Edits to a minibinder against a Planctomycetota metallopeptidase

The target is a metallopeptidase from Planctomycetota, possibly one domain of it.

Target sequence: MRNITTAQPALDLLDTKLAEVIRLTPEHAHQNLRRVVIWVEHNAPEHPCACYHPGRQWLIENGFNPDKEKGIEIANPKNFVEWTERDQPLMVLHELAHAYHDLVLGYDHALVASCYEQAKKSGKYDEVMHVSGKPRKHYALSNDREYFAELTESYFGKNDFEPFTRGELRVFDPAGFAMIEKLWLRPPNDE

Starting binder: MNFSGFLIILVIRVLSLINDPEVKELYLKYQASKDPEERKRLTKEMEEIIGEKSGLYIHFVDDN

Structure prediction before any mutation:
């Protein structure tokens, strides 16, 4: 059934990228990451690309299926393939980082919030190099959830914004680096 | 293709783009039917065939 849908290239890529996430992230996290259902839209051309849905309210307000709550949506399979190949190779990890943040850590996690506020106040993320070759405001400044996901990409792979890599992140934002290591590399407590 | 143990749901909104002869035959019956229960049965049968052949969970969106 490899040619049953025009979404087949996205399904092939998703399979590869999920295997990559499992290789990059620690074993203790995998059970929780696999709780996330991934919805692939066959023909949803108006939507941008991929996202994690933390709640049902936005889904209902915009006419989407509320069962996608706590799931990842590949809303535009064509864009998923194109943008991943072009300059966002860690898109799947990014969305799963949101899920890990929400489901395992809690979106109200105080350490993530405090590291985000410190990073924002420092000004160091206000203008950084982007893979396009132009300086830009780092997407991590959008909110503490995007901060966590962007640093997850830099730590485990190569991000599209400076700091691009783990080594760069360690020097650029030592507090954020330590936060990522604490929250990803240590099994969570039952407290 | 096992998706590293993740559950993948394929949402299908345009059934005419499904390139499988068995599914296409059922789709013609679906289009011709005005009976809500028959339409449900045909949709479920198409889901089962696509799911079996693809290894995916399928969610059809009825656009009538």
């Amino acid at each position: 059934m490899r040619n049953i849908t025009t979404a087949q290239p996205a399904l092939d890529l998703l399979d590869t990228k999920l295997a990559e996430v499992i290789r990059l992230t620690p074993e203790h996290a995998h059970q929780n990451l696999r709780r996330v259902v991934i919805w692939v839209e066959h023909n949803a051309p108006e939507h941008p690309c991929a996202c994690y849905h933390p709640g049902r309210q936005w889904l209902i307000e915009n006419g989407f299926n509320p069962d996608k709550e706590k799931g990842i949506e590949i809303a535009n399979p064509k864009n998923f393939v194109e943008w991943t190949e072009r300059d966002q190779p860690l898109m799947v990890l990014h969305e799963l980082a949101h899920a890990y943040h929400d489901l395992v850590l809690g979106y109200d996690h105080a350490l993530v919030a405090s590291c985000y506020e410190q990073a924002k106040k420092s000004g160091k993320y206000d203008e950084v190099m982007h893979v396009s070759g132009k300086p830009r405001k780092h997407y991590a400044l959008s909110n503490d959830r995007e901060y966590f996901a962007e640093l997850t990409e830099s730590y485990f792979g190569k991000n599209d914004f400076e700091p691009f890599t783990r080594g760069e992140l360690r020097v650029f934002d030592p507090a954020g680096f330590a936060m990522i290591e604490k929250l990803w590399l240590r099994p969570p407590n039952d407290e | 293709m096992n998706f590293s143990g993740f559950l993948i749901i394929l949402v299908i909104r345009v059934l005419s783009l499904i390139n499988d002869p068995e599914v296409k035959e059922l789709y013609l019956k679906y289009q011709a039917s005005k009976d809500p229960e028959e339409r449900k049965r045909l949709t479920k049968e198409m889901e089962e065939i696509i799911g079996e052949k693809s290894g995916l969970y399928i969610h059809f969106v009825d656009d009538n």

Every structure and outcome here is a computed prediction, and none comes from a binding measurement.

We begin with p.Phe6Leu and p.Ile9Leu, which together are predicted to destabilize the complex greatly. In the starting binder, loop residue Phe6 sits among target Leu18, Ile22, Leu33, Arg34, Ile38 and Leu96, a mostly hydrophobic pocket. Binder Ile9 lies in a strand, pairing its backbone with target Ile38 and Val40. The variant cannot be placed reliably, so we have no new contacts to read.

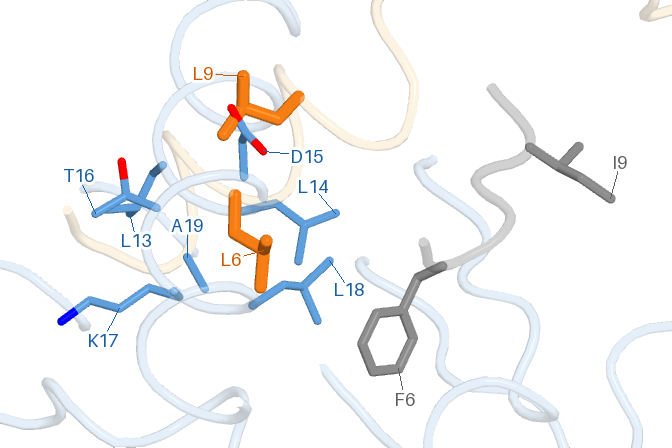
Edits p.Phe6Leu and p.Ile9Leu, laid onto the earlier pose near target Leu14, Asp15 and Leu18, with old side chains gray, new ones orange and target residues blue. Each close-up shows one of several predicted models, with close polar atoms joined by dashes; the text goes by what most predictions agree on, which may be fewer bonds.

Next, p.Ser4Val with p.Phe6Arg gives a far poorer predicted binder. Again its position is uncertain. Valine lacks the hydroxyl with which binder Ser4 bonds to the backbone of target Ala19, and arginine brings a charge where a hydrophobic ring was. The charge is a plausible culprit, though either edit could contribute.

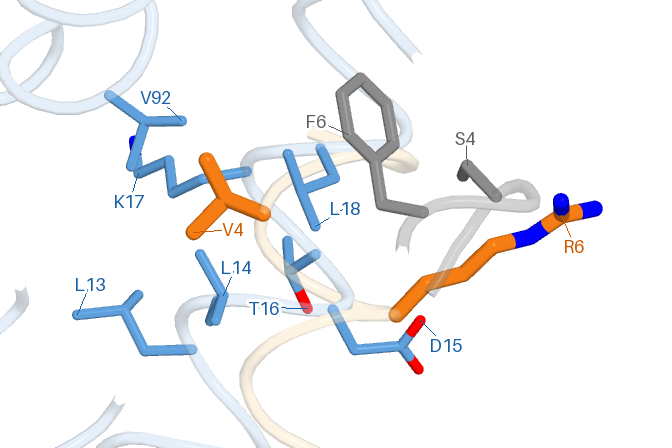
Edits p.Ser4Val and p.Phe6Arg, laid onto the earlier pose near target Leu14, Asp15 and Leu18.

The pair p.Leu17Glu and p.Asn19Glu outperforms the start in silico. Both are in a binder loop. Leu17 touched target His42 and Asn43; Glu17 keeps His42 and adds backbone hydrogen bonds to target Thr5 and Thr6. Glu19 retains the backbone bond to target Ile4, bonds to Asn3 and rests against both threonines. The loop seems to grip the target's N-terminal segment more fully, and this becomes the best design so far.

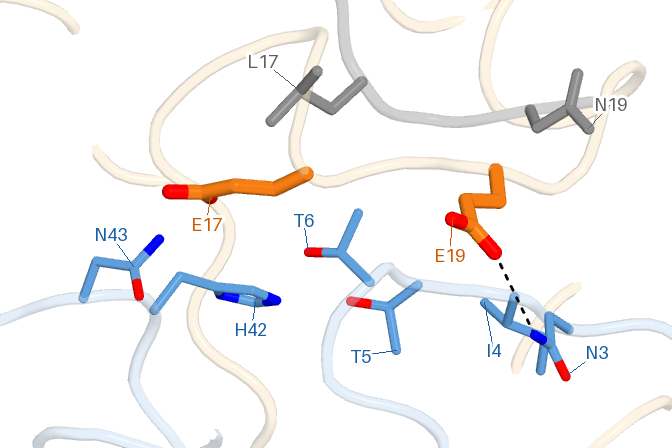
Edits p.Leu17Glu and p.Asn19Glu beside target Asn3 to Thr6, His42 and Asn43.

On that design, p.Ser4Ala with p.Ile9Val is expected to help. Binder Ala4 gives up the bond to target Ala19 but still meets Leu18 and the target's Arg34. Binder Val9 keeps its strand pairing and its contacts with target Val37 and Trp39. Nearby, binder Phe3 gains target Leu14, and binder Phe6 regains target Ile38, lost in the previous step. Perhaps the smaller side chains let their neighbors settle. Both edits carry forward.

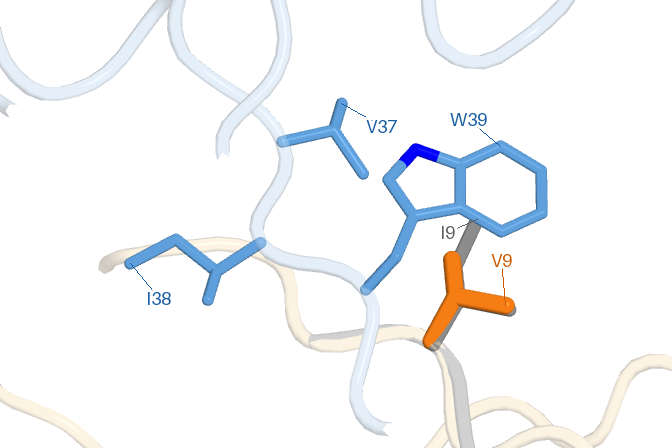
Edit p.Ile9Val with target Val37, Ile38 and Trp39.

Combining p.Met1Lys and p.Asp20Trp is computed to be strongly unfavorable. At the binder's tip, lysine touches target Asp15 as methionine did, with no salt bridge. In the loop, Trp20 leans on target Arg2 and Ile4 but loses the backbone bond to Ile4, which its bulk may not compensate for.

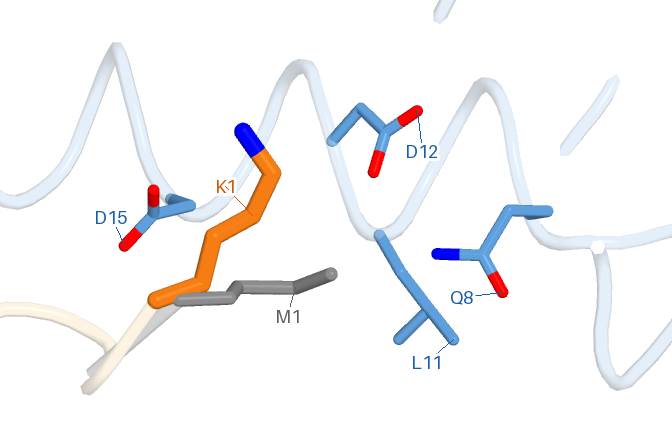
Edit p.Met1Lys with target Gln8, Leu11, Asp12 and Asp15.

Alone, p.Leu7Lys yields a better predicted binder. Just before the binder's strand, lysine keeps leucine's contact with target Val37 and its backbone bond with Ile38, so the local contacts don't explain the gain. Farther off, the binder's helices engage: Val23 and Ile49 reach target Ile4, and Ile50 reaches target Thr5. This is now the best design so far.

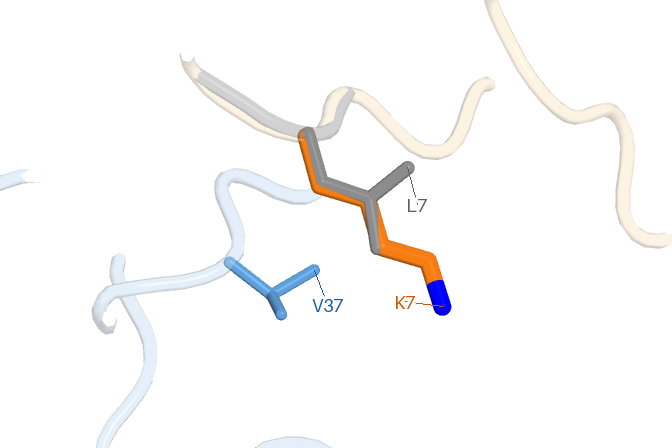
Edit p.Leu7Lys next to target Val37.

With p.Glu17Thr and p.Leu56Met, the variant underperforms by a wide margin in silico. Binder Thr17 loses the backbone bond to target Thr6 and only grazes that segment and His42, while binder Met56 touches target Leu11 just as leucine did. The visible damage is mainly at position 17, but the edits come as a pair.

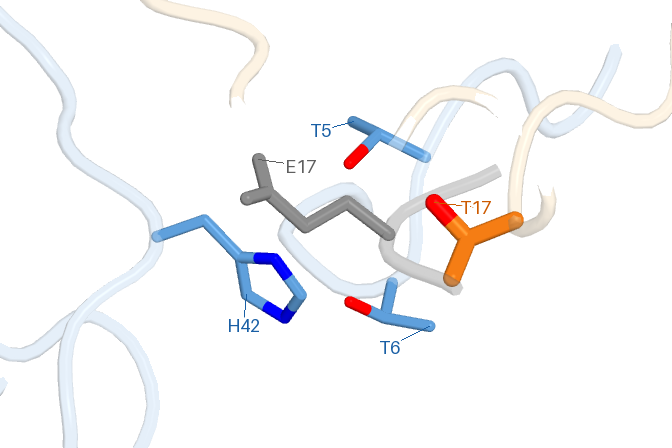
Edit p.Glu17Thr near target Thr5, Thr6 and His42.

The edits p.Phe6Leu and p.Ile50Tyr are expected to hurt badly. Binder Leu6 stays in the pocket and picks up target Val36, but falls short of Ile22 and Leu96, suggesting an incomplete fit. On the binder's second helix, Tyr50 bonds to the backbone of target Ile4 and loses Thr5 and Gln8. Binder Asp20 and Val23 also let go of target Ile4.

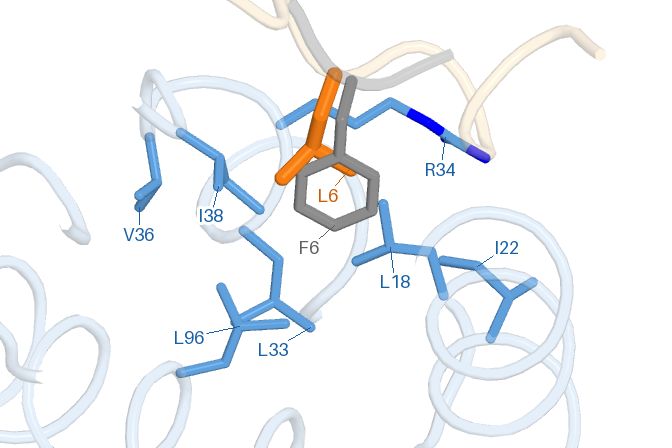
Edit p.Phe6Leu among target Leu18, Ile22, Leu33, Arg34, Val36, Ile38 and Leu96.

Now take p.Val9Tyr with p.Arg13Ser, a much poorer predicted binder. Tyr9 maintains the strand pairing and touches target Val37 and Trp39, although neighboring binder Val11 loses Trp39. Binder Arg13, in the loop after the strand, formed a salt bridge with target Glu41. Serine finds no lasting partner, and that missing charge pair probably contributes.

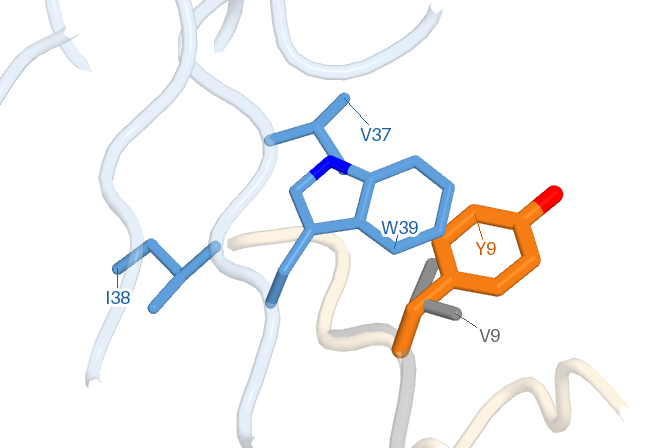
Edit p.Val9Tyr alongside target Val37, Ile38 and Trp39.

By itself, p.Val9Ser is predicted to destabilize the complex severely. Serine keeps the backbone bonds to target Ile38 and Val40 and still touches Trp39, while binder Val23 and Ile49 slip off target Ile4. Valine is hydrophobic and favors strands, so a small polar replacement may support this pairing less well.

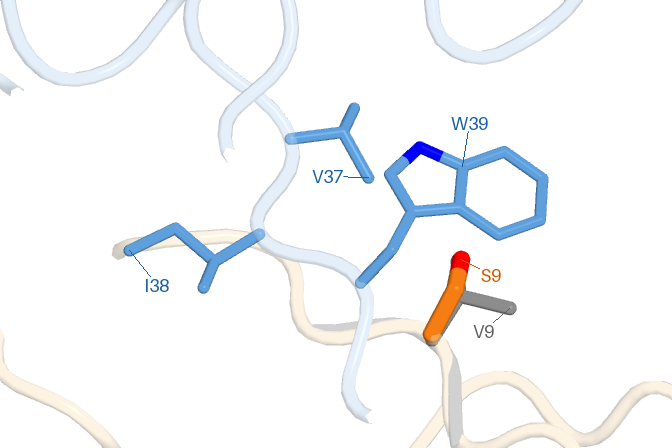
Edit p.Val9Ser opposite target Val37, Ile38 and Trp39.

Two residues along the strand, p.Val11Ala is computed to be highly unfavorable. Alanine keeps target Glu41 and the backbone bond to Val40, even adding one to His42, but it no longer reaches Trp39. Covering that indole ring appears to matter more than the extra bond.

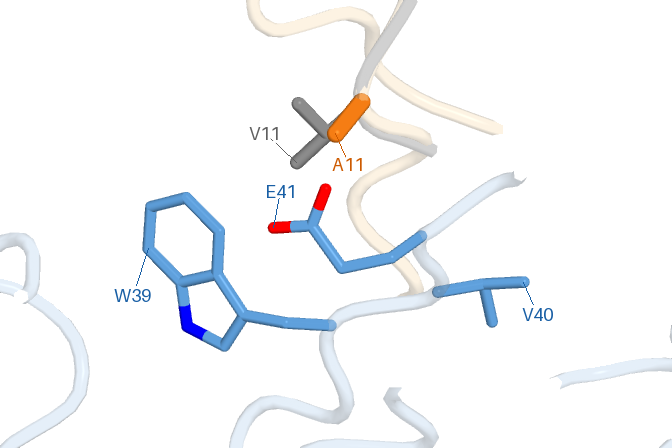
Edit p.Val11Ala with target Trp39, Val40 and Glu41.

Back in the loop, p.Glu17Ser falls far short of the best design so far in silico. Serine preserves the contacts with target Thr6 and His42 and adds a backbone bond to Thr5, so local contacts offer little explanation. Binder Val23 and Ile49 again leave target Ile4. Glutamate's length or charge may matter, which would also fit the threonine result.

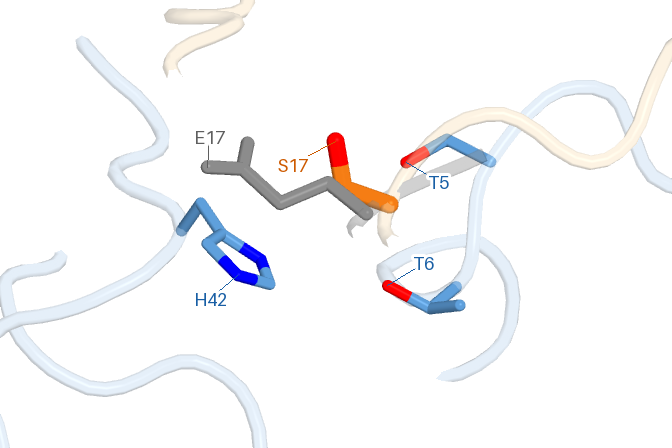
Edit p.Glu17Ser by target Thr5, Thr6 and His42.

Together, p.Leu10Phe and p.Glu19Trp are expected to hurt considerably. Binder Phe10 extends from target Val40 to Thr5 and Ala7, and Trp19 spreads over target Asn3 to Thr6. Yet binder Glu17 and Asp20 lose their backbone bonds to target Thr6 and Ile4. The large rings may crowd the loop out of register.

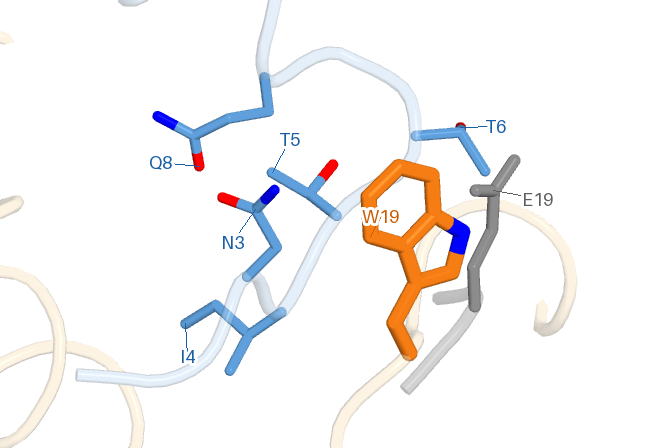
Edit p.Glu19Trp with target Asn3 to Thr6 and Gln8.

The single edit p.Arg13Met makes a far poorer predicted binder. Methionine rests against target His42 but cannot form the salt bridge to Glu41. Arginine's charge lay close to the like-charged target Lys68, yet this result suggests that the bridge outweighs any repulsion.

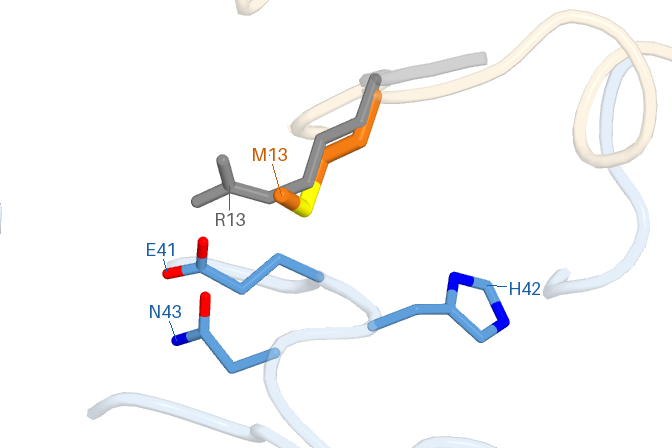
Edit p.Arg13Met near target Glu41, His42 and Asn43.

The combination of p.Phe6Met and p.Leu10Tyr is predicted to destabilize the complex greatly. Binder Met6 gains target Val36 but misses Ile22, Leu33 and Leu96, so a flexible chain seems to fill the pocket less well than a ring. Binder Tyr10 reaches target Thr5 and Ala7, while the binder's helices lose contacts with target Ile4 and Thr5. Either edit could be responsible.

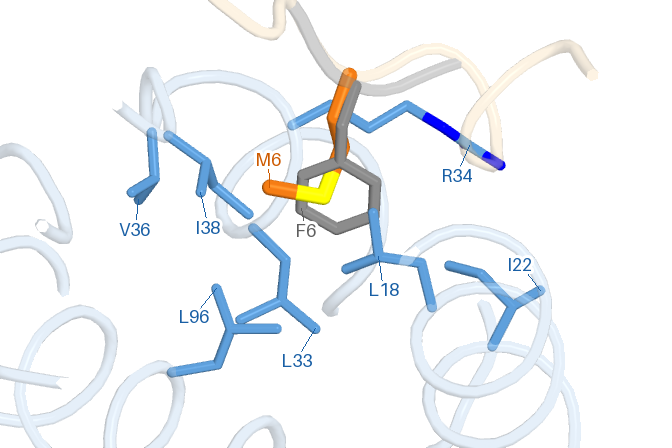
Edit p.Phe6Met in the pocket around target Leu18, Ile22, Leu33, Ile38 and Leu96.

Pairing p.Arg13Asn with p.Glu19Arg is computed to be very unfavorable. Binder Asn13 merely brushes target Glu41, and the salt bridge is gone. Binder Arg19 keeps glutamate's contacts with target Asn3 to Thr6, so we cannot tell what the charge reversal itself does.

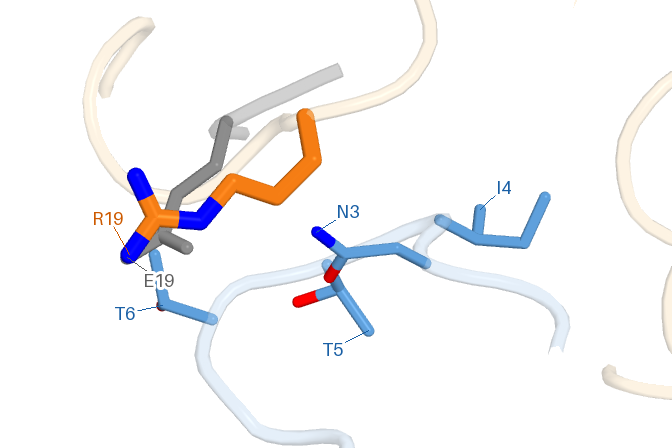
Edit p.Glu19Arg along target Asn3, Ile4, Thr5 and Thr6.

With p.Val9Leu and p.Arg13Thr, the variant underperforms heavily in silico. Binder Leu9 holds the strand pairing and touches target Val37 and Trp39, but Thr13 makes no consistent target contact. Losing the bridge to target Glu41 may be explanation enough, leaving leucine's own effect unresolved.

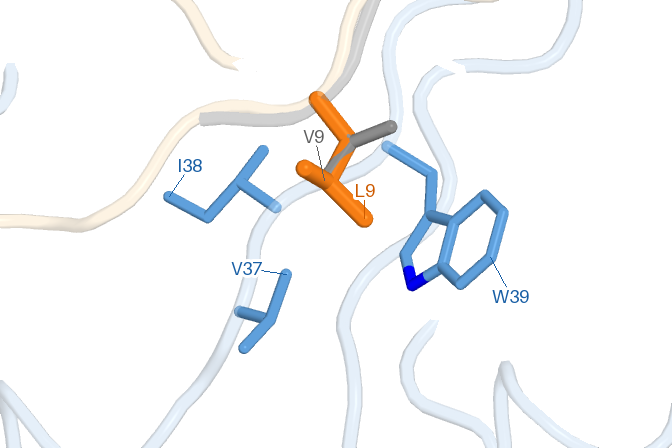
Edit p.Val9Leu facing target Val37, Ile38 and Trp39.

The best design overall therefore carries p.Ser4Ala, p.Leu7Lys, p.Ile9Val, p.Leu17Glu and p.Asn19Glu. It is a far better predicted binder than the start, and its interface is modelled with confidence.

Final binder: MNFAGFKIVLVIRVLSEIEDPEVKELYLKYQASKDPEERKRLTKEMEEIIGEKSGLYIHFVDDN

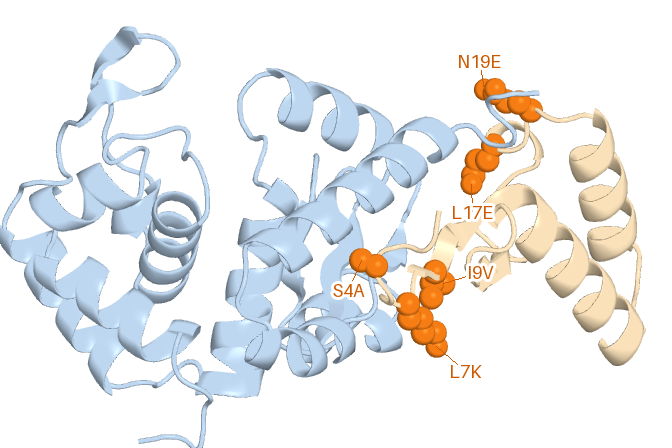
The final complex, with the target pale blue, the binder pale orange and the side chains that differ from the start as orange spheres.

So what does this target want? The predictions favor a binder strand paired with target Ile38 to Val40, with valines at binder positions 9 and 11 against target Trp39 and lysine at 7 just before it. They favor keeping Phe3 along the target helix from Leu11 to Leu18, a small residue at 4, and Phe6 in the hydrophobic pocket, although position 6 is never edited alone. Binder position 13 is best left as arginine, facing target Glu41. Glu17, Glu19 and Asp20 hold the target's N-terminal segment, largely through backbone bonds, while binder Val23, Ile49 and Ile50 gather around target Ile4.

The predictions argue against serine at binder position 9 or 17, alanine at 11 and any loss of the charge at 13. Less certainly, since those edits come in pairs, they discourage replacing the ring at 6 or adding bulky aromatics at 9, 10, 19, 20 or 50.